A nanobody against ornithine carbamoyltransferase

The surface this nanobody covers, on an ornithine carbamoyltransferase from Burkholderiales, is made of several helices, a short strand and neighbouring loops. It mixes hydrophobic side chains with charged residues and exposed backbone. Every structure and binding effect described here is computed, not measured.

Target sequence: MSPASRPRPPAPASHRTEEEQALLARAKALQRDAAQLPKPLLGKRLGLMSAAPDSEDAQLFRQAAQELGAHVALIPAATEPLEGDADPLPGVGRLLGRLYDAVECQGLSEAVVNDLAAVARIPIYAGLAGHGHAIFRLARAWQTSAPLIQRRHWLVQATLLATLS

Starting nanobody: QVQLQESGGGLVQAGGSLRLSCAAAGRVFSLQSIGWFRQAPGKEREFVGTMYWHNGNTYYADSVKGRFIISRDNAKNTVYLQMNSLKPEDTAVYYCAALNTVLLLDEDVNYWGQGTQVTVSS

Co-folded model of the target and the binder:
């Protein structure tokens, strides 16, 4: 009998709603006060590691972070080993942690993102501004007249503020 | 790749306090969130609260908000659950849980502790 055979509990809807409500409350405050927002991420350096830096998801991340005052640097998504180098990921991950306060990864596998995160000692996001992230579903469920792209923008910002400030 | 070890469970009188610990070892910086669940006899396991790993920000279930406090000892990679004003309905096995994502959503828990029993007598 495997010791891991106990099923994990489903997250109760009311508790997931509480986490979602907290994030939505911050996003609604951003919607209300965006033009008057002091630059809360001024002095922060964020990396954007994307295979498609001109994509909508990459531009969304960059614009959301820059509006909060962060500097966003594009990072090549190349993690191919050099000849004779068996695994470049630990070196890349440590370098990211020295250079950035956080990094958004788009178009990389979950395993690669987790390997980078293991050594970087900073938040490493797995497609925060992408269609596969839980905040995308939250943006779709948000009852407001604002376009979906703008709801996604505010939820990316809310998440950056929750994890960086 | 991350190992979680709970401690601090036990028997306590209603109105009392208890502090649970969750020590994390291994690749702890791959985590984005760490938190607590509980399961009472005959009930489904329920969310208690979570903390983002890198900055320490917390969120709580309504049933424990204001009574329970999650904190962290950065030097020890240990997360605590301070439980105050305990009630008999807080009786449960408490589980530490850790995630590679910033939101504690369905199907996302990556690592579980073994659980520690908390019993609140009236």
């Amino acid at each position: 009998m495997s010791p891991a055979s106990r099923p994990r509990p489903p997250a109760p809807a009311s508790h997931r709603t509480e986490e979602e409500q907290a994030l939505l409350a911050r996003a609604k405050a951003l919607q209300r006060d965006a033009a008057q927002l002091p630059k809360p991420l001024l002095g922060k350096r964020l990396g954007l590691m994307s295979a498609a830096p001109d994509s909508e998801d990459a531009q969304l991340f960059r614009q959301a972070a820059q509006e909060l005052g962060a500097h966003v640097a594009l990072i090549p998504a190349a993690t191919e080993p050099l000849e004779g180098d068996a695994d470049p990921l630990p070196g890349v991950g440590r370098l990211l942690g020295r250079l950035y306060d956080a990094v958004e990864c788009q178009g990389l596998s979950e395993a690669v993102v987790n390997d980078l995160a293991a050594v970087a000692r900073i938040p490493i996001y797995a497609g925060l501004a992408g269609h596969g992230h839980a905040i995308f579903r939250l943006a779709r469920a948000w009852q407001t007249s604002a376009p979906l792209i703008q709801r996604r923008h505010w939820l990316v910002q809310a998440t950056l503020l929750a994890t960086l400030s | 790749q991350v190992q979680l070890q709970e401690s601090g469970g036990g028997l306590v009188q209603a109105g009392g306090s208890l502090r649970l610990s969750c020590a994390a070892a291994g690749r702890v910086f791959s985590l984005q969130s760490i938190g607590w669940f509980r399961q009472a006899p005959g009930k489904e396991r329920e969310f208690v609260g979570t903390m983002y790993w890198h900055n320490g920000n917390t969120y709580y279930a309504d049933s424990v908000k204001g009574r329970f406090i999650i904190s962290r000892d950065n030097a020890k990679n240990t997360v605590y659950l301070q439980m105050n004003s305990l009630k008999p309905e807080d009786t449960a096995v408490y589980y530490c849980a850790a995630l590679n994502t910033v939101l504690l959503l369905d199907e996302d828990v990556n690592y579980w502790g073994q659980g520690t029993q908390v019993t609140v007598s009236s």

Numbering runs sequentially along each chain and follows no antibody scheme. Of the nanobody's three binding loops, CDR1 starts against target Asp115, Ala118 and Arg121. CDR2 covers target Arg121 to Pro123, Ala162 and Thr163, while CDR3 reaches target Leu23, Tyr125 and Ala134. Each mutant is made from the best design so far and compared with it.

What does His54→Thr do in CDR2?

Prediction: It is expected to be a much weaker binder and is dropped. His54 rests against target Arg121, Ile122 and Pro123, whereas the mutant cannot be placed reliably on the target. A short, branched threonine probably cannot cover the same stretch as the flat ring.

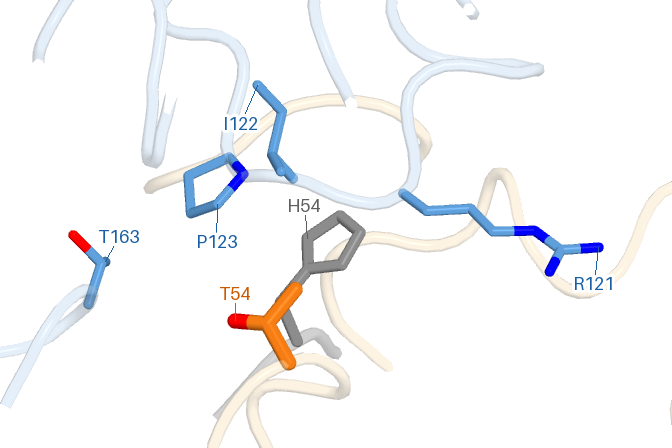
His54→Thr, with the old side chain gray, the new one orange, and target Arg121, Ile122, Pro123 and Thr163 blue. In every panel, a dashed line is a polar contact in that particular model; the text goes by what most predictions agree on, which may be fewer bonds.

How about Tyr59→Asn, further along CDR2?

Prediction: Predicted binding is improved, and Asn59 is carried forward. The tyrosine lies against target Ala22, which the smaller, polar asparagine only grazes. This reduced contact does not explain the gain.

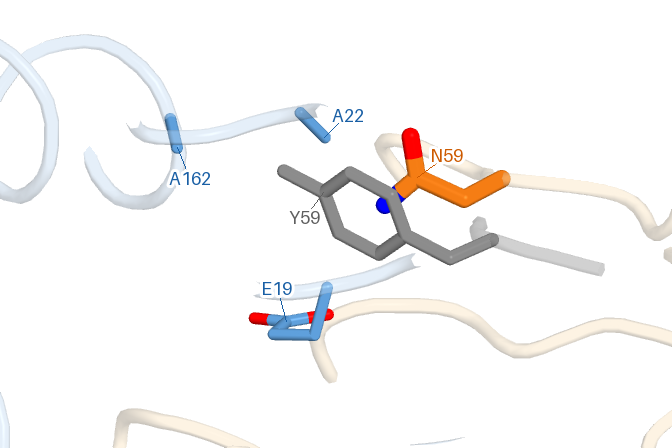
Tyr59→Asn, with target Glu19, Ala22 and Ala162.

What happens when Tyr52→Leu in CDR2 comes with Leu104→Tyr in CDR3?

Prediction: The pair is expected to hurt and is not kept. Tyr52 hydrogen-bonds to target Glu19 and touches Ala162 and Thr163; leucine meets Pro123 and Thr163 but lacks that bond. Tyr104 still touches target Glu19, without the backbone hydrogen bonds that Leu104 makes to His15 and Glu19. The nanobody also shifts. Lost polar contacts may be the cost, but neither mutation can be blamed alone.

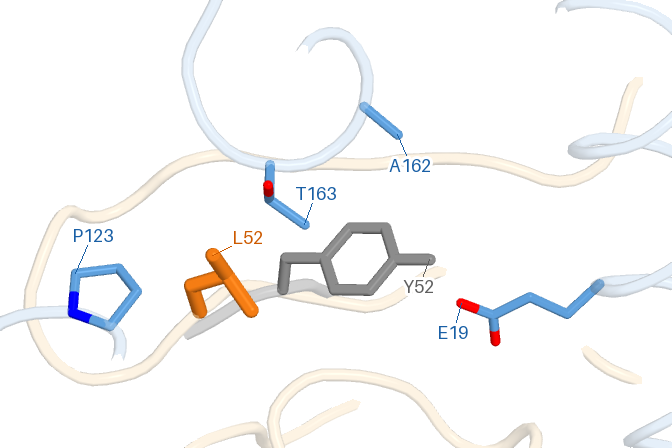
Tyr52→Leu, with target Glu19, Pro123, Ala162 and Thr163.

And Tyr52→Arg on its own?

Prediction: This is predicted to weaken binding greatly, so Tyr52 stays. No dependable bound arrangement emerges. Arginine might seem a natural partner for target Glu19, but its flexible chain may be a poor substitute for a ring seated on target Ala162 and Thr163.

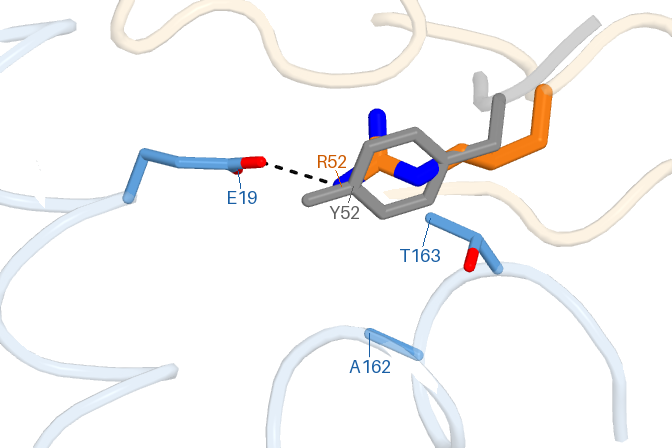
Tyr52→Arg, with target Glu19, Ala162 and Thr163.

What should we expect from Asn55→Arg, also in CDR2?

Prediction: Predicted binding is reduced, and Asn55 remains. Its amide hydrogen-bonds to the backbone of target Ala162 and Thr163. Arginine bonds instead to the backbone of target Leu164 and approaches Lys44, while the nanobody changes position. The lost bonds and the nearness of two positive charges plausibly both count against it.

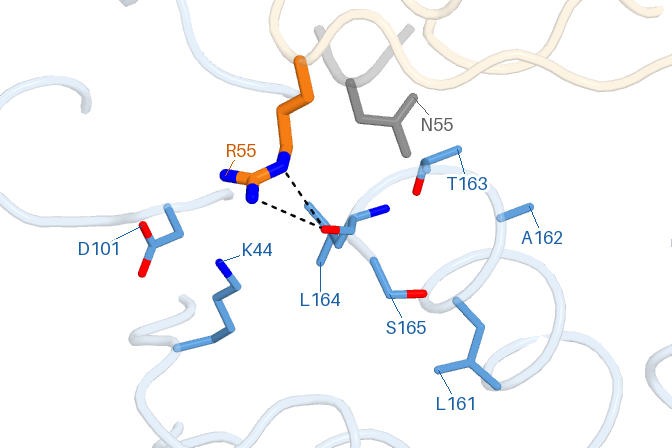
Asn55→Arg, with target residues including Lys44, Ala162, Thr163 and Leu164.

How does Leu104→Phe fare in CDR3?

Prediction: It is expected to be a stronger binder and becomes the best design so far. Phenylalanine rests on target His15, though leucine's backbone hydrogen bonds to His15 and Glu19 are absent in this model. Meanwhile, nanobody Gln32 gains contact with target Ala117 and Ile124, so the benefit may be indirect.

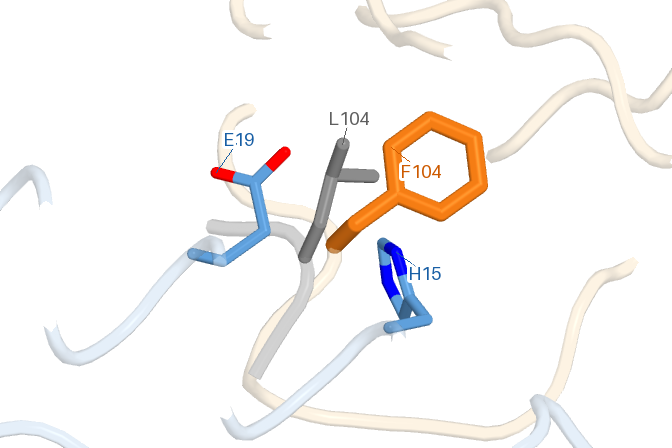
Leu104→Phe, with target His15 and Glu19.

What if Asn59→Tyr reverses the earlier CDR2 mutation, alongside Leu99→Thr in CDR3?

Prediction: The pair is predicted to strengthen binding, and both mutations are kept. Tyr59 lies against target Glu19 and Ala22, which asparagine only brushes. Neither residue at nanobody position 99 has a lasting target contact. Fuller packing by the ring may help, but asparagine is favored in the earlier comparison, and the two mutations' effects cannot be separated.

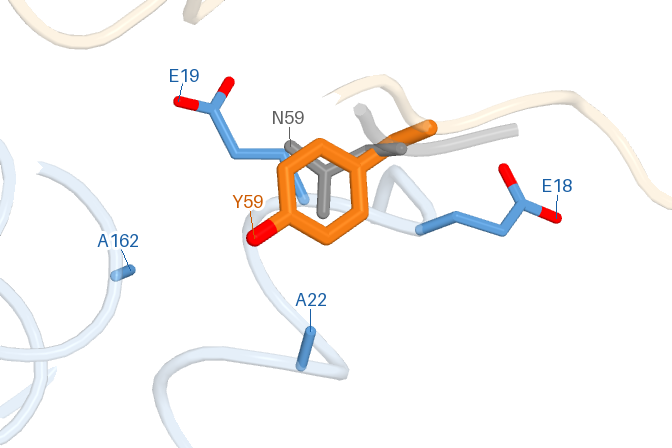
Asn59→Tyr, with target Glu18, Glu19, Ala22 and Ala162.

What does one extra carbon do, with Val102→Ile in CDR3?

Prediction: The mutant is far inferior by the score and is set aside. Both side chains touch target Pro123, Tyr125 and Thr163. Elsewhere, however, nanobody Gln32 stops packing against target Ile124, and nanobody Arg45 leaves target Pro12. The added bulk may disturb a close fit, although these changes hardly explain so large a loss.

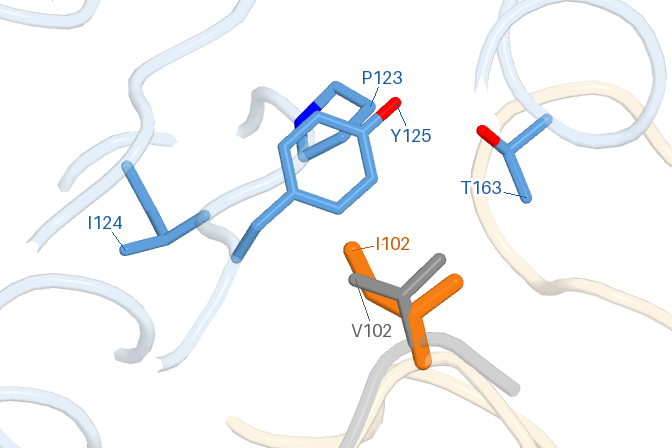
Val102→Ile, with target Pro123, Ile124, Tyr125 and Thr163.

Back in CDR2, what about His54→Leu?

Prediction: Predicted binding is sharply reduced, so His54 stays. Here histidine covers target Arg121 to Pro123 and hydrogen-bonds to the backbone of Ile122, while the mutant finds no convincing placement. Taken with the threonine result, this suggests a need for both a flat shape and a polar group.

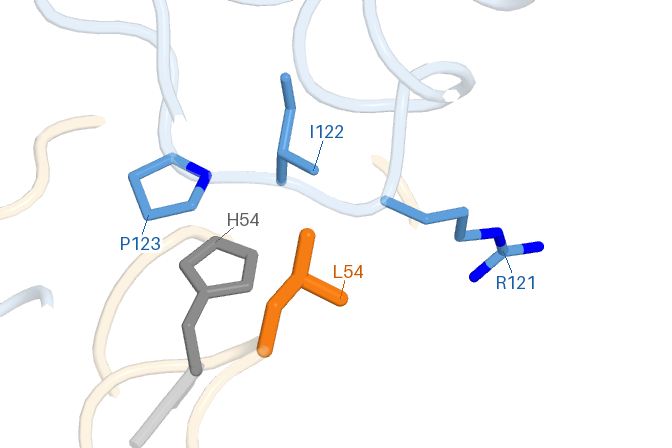
His54→Leu, with target Arg121, Ile122 and Pro123.

What comes of putting a ring into CDR3 with Val102→Tyr?

Prediction: It is expected to hurt, and valine is retained. Tyrosine gives up valine's seat on target Pro123, Tyr125 and Thr163 without finding another. The nanobody moves, and its Arg27 gains contacts with target Asn114 and Ala118. The ring is probably too large for the original site.

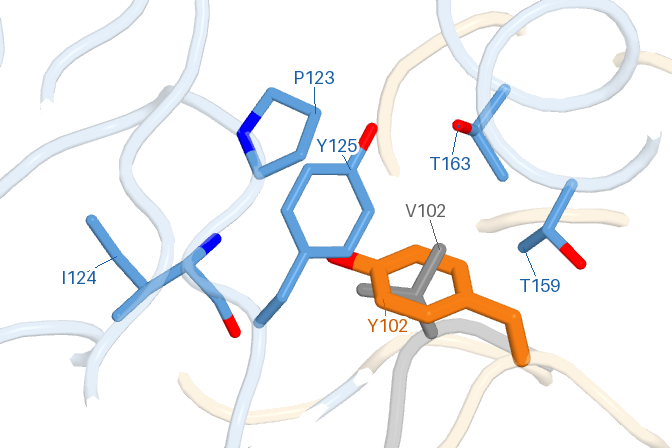
Val102→Tyr, with target Pro123, Ile124, Tyr125, Thr159 and Thr163.

How do Asn100→Leu and Glu107→Gly act together in CDR3?

Prediction: This mutant is expected to be a weaker binder and is discarded. Asn100 sits against target Asn114, which leucine scarcely reaches, and glycine removes Glu107's salt bridge to target Arg137. The bridge from nanobody Arg27 to target Asp115 also disappears. Lost charge pairing is a likely cause, though each mutation's share is unknown.

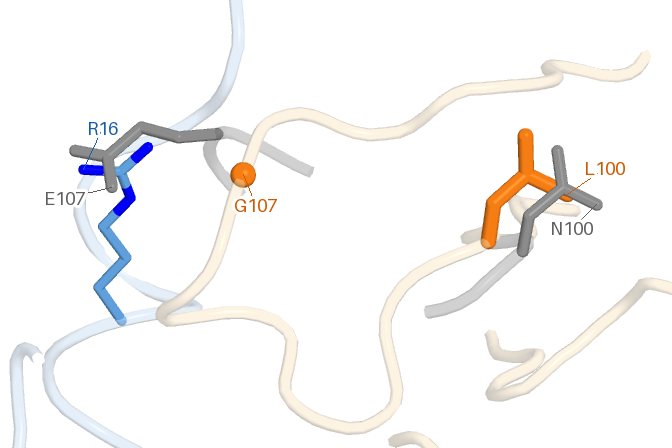
Glu107→Gly and Asn100→Leu, with the old nanobody overlaid on the new pose and target Arg16 drawn.

What does an added hydroxyl do, with Phe104→Tyr in CDR3?

Prediction: It is predicted to weaken binding greatly, so Phe104 remains. In the best design so far, the backbone of Phe104 hydrogen-bonds to target Glu19; tyrosine only skims that residue. Packing against target Ile124 and Pro12 is also lost elsewhere. Perhaps accommodating the hydroxyl pulls the loop's backbone out of line.

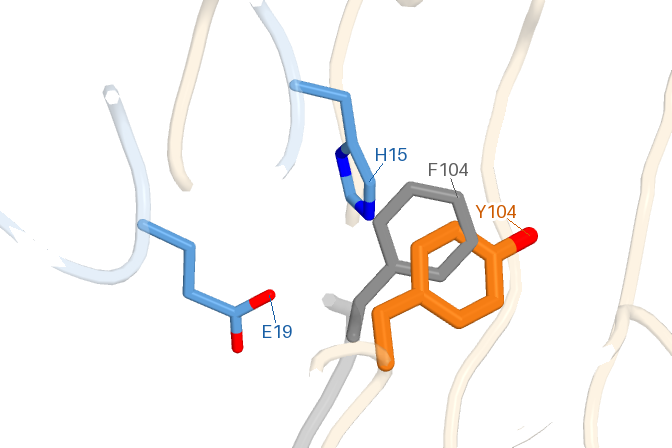
Phe104→Tyr, with target His15 and Glu19.

How does a different branching pattern fare, with Val102→Leu?

Prediction: It is expected to be a much weaker binder and is dropped. Leucine keeps target Tyr125 and Thr163 but loses Pro123, and nanobody Leu103 parts from target Thr159. As with isoleucine, hydrophobic character does not seem to make up for extra size.

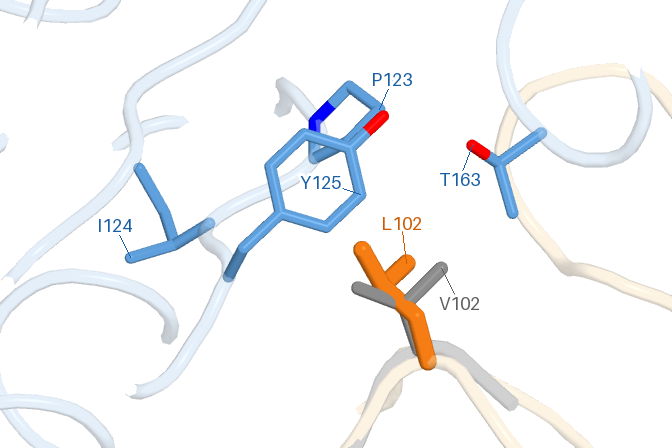
Val102→Leu, with target Pro123, Ile124, Tyr125 and Thr163.

What follows from lengthening an acidic side chain in CDR3, with Asp106→Glu?

Prediction: It is expected to help, and Glu106 is carried forward. Aspartate just grazes target His15, and glutamate has no persistent target contact. The nanobody shifts: its Arg27 gains a hydrogen bond to the backbone of target Asn114 and its Asp62 meets target Glu18, while its Val102 leaves target Pro123. Any benefit probably comes through this repositioning.

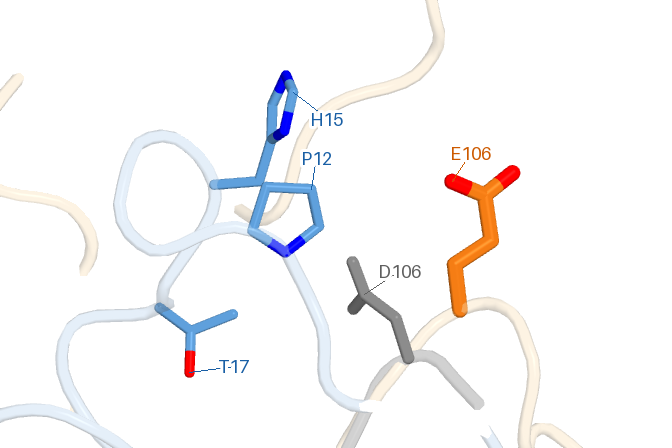
Asp106→Glu, with target Pro12, His15 and Thr17.

What about Tyr52→Phe in CDR2 together with Val102→His in CDR3?

Prediction: Predicted binding is greatly reduced, and neither mutation is kept. Phenylalanine touches target Pro123 and Thr163 but has no hydroxyl to bond with Glu19. Histidine keeps valine's contact with target Thr159 and trades Tyr125 for Thr163. The missing bond, the larger polar residue at position 102, or both could be responsible.

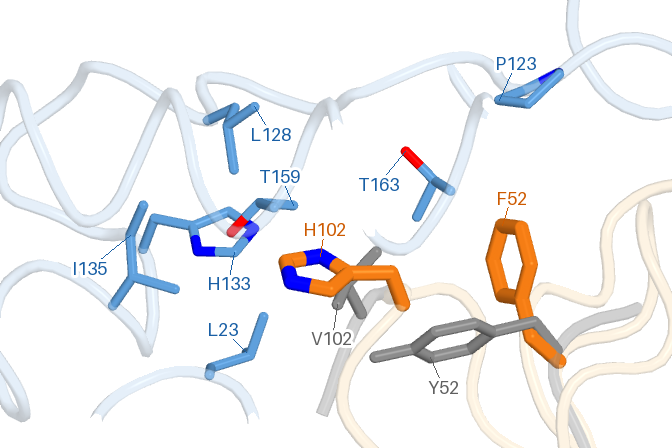
Val102→His and Tyr52→Phe, with target residues including Pro123, Thr159 and Thr163.

The best design overall carries Leu99→Thr, Leu104→Phe and Asp106→Glu, with position 59 back to tyrosine. It is predicted to bind far more strongly than the starting nanobody.

Final sequence: QVQLQESGGGLVQAGGSLRLSCAAAGRVFSLQSIGWFRQAPGKEREFVGTMYWHNGNTYYADSVKGRFIISRDNAKNTVYLQMNSLKPEDTAVYYCAATNTVLFLEEDVNYWGQGTQVTVSS

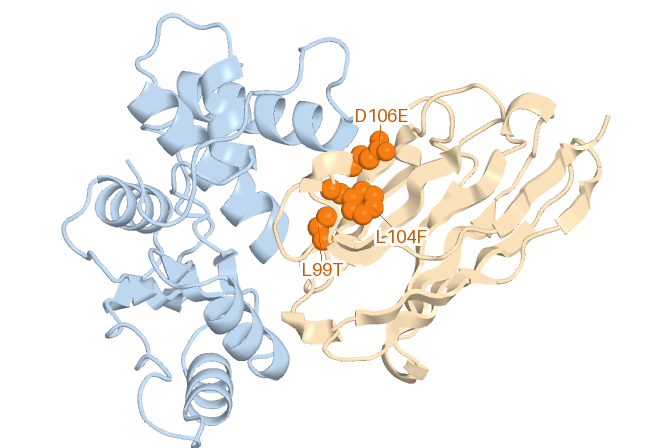
The final complex, with the target pale blue, the nanobody pale orange and the side chains that differ from the start as orange spheres.

So what does this target want from a binder? In CDR2, the predictions favor side chains that combine packing with hydrogen bonding: His54 along target Arg121 to Pro123, Tyr52 linking target Glu19 with Ala162 and Thr163, and a compact Asn55 on the backbone of those last two. In CDR3, they favor a small, hydrophobic Val102 against target Tyr125, and phenylalanine over leucine or tyrosine at position 104.

The final model also places nanobody Leu103 against target Leu23, Ala134 and Ile135, with salt bridges from nanobody Arg27 to target Asp115 and from nanobody Asp108 to target Arg137, although no mutant tests these positions directly. The preference for Glu106 suggests that loop residues without steady target contact can matter too.

The predictions argue against enlarging nanobody position 102, replacing His54 with threonine or leucine, putting arginine at 52 or 55, and adding a hydroxyl to Phe104. Less certainly, since the evidence comes from paired mutations, they also favor keeping the hydrogen bond from Tyr52 to target Glu19 and an acidic partner for target Arg137.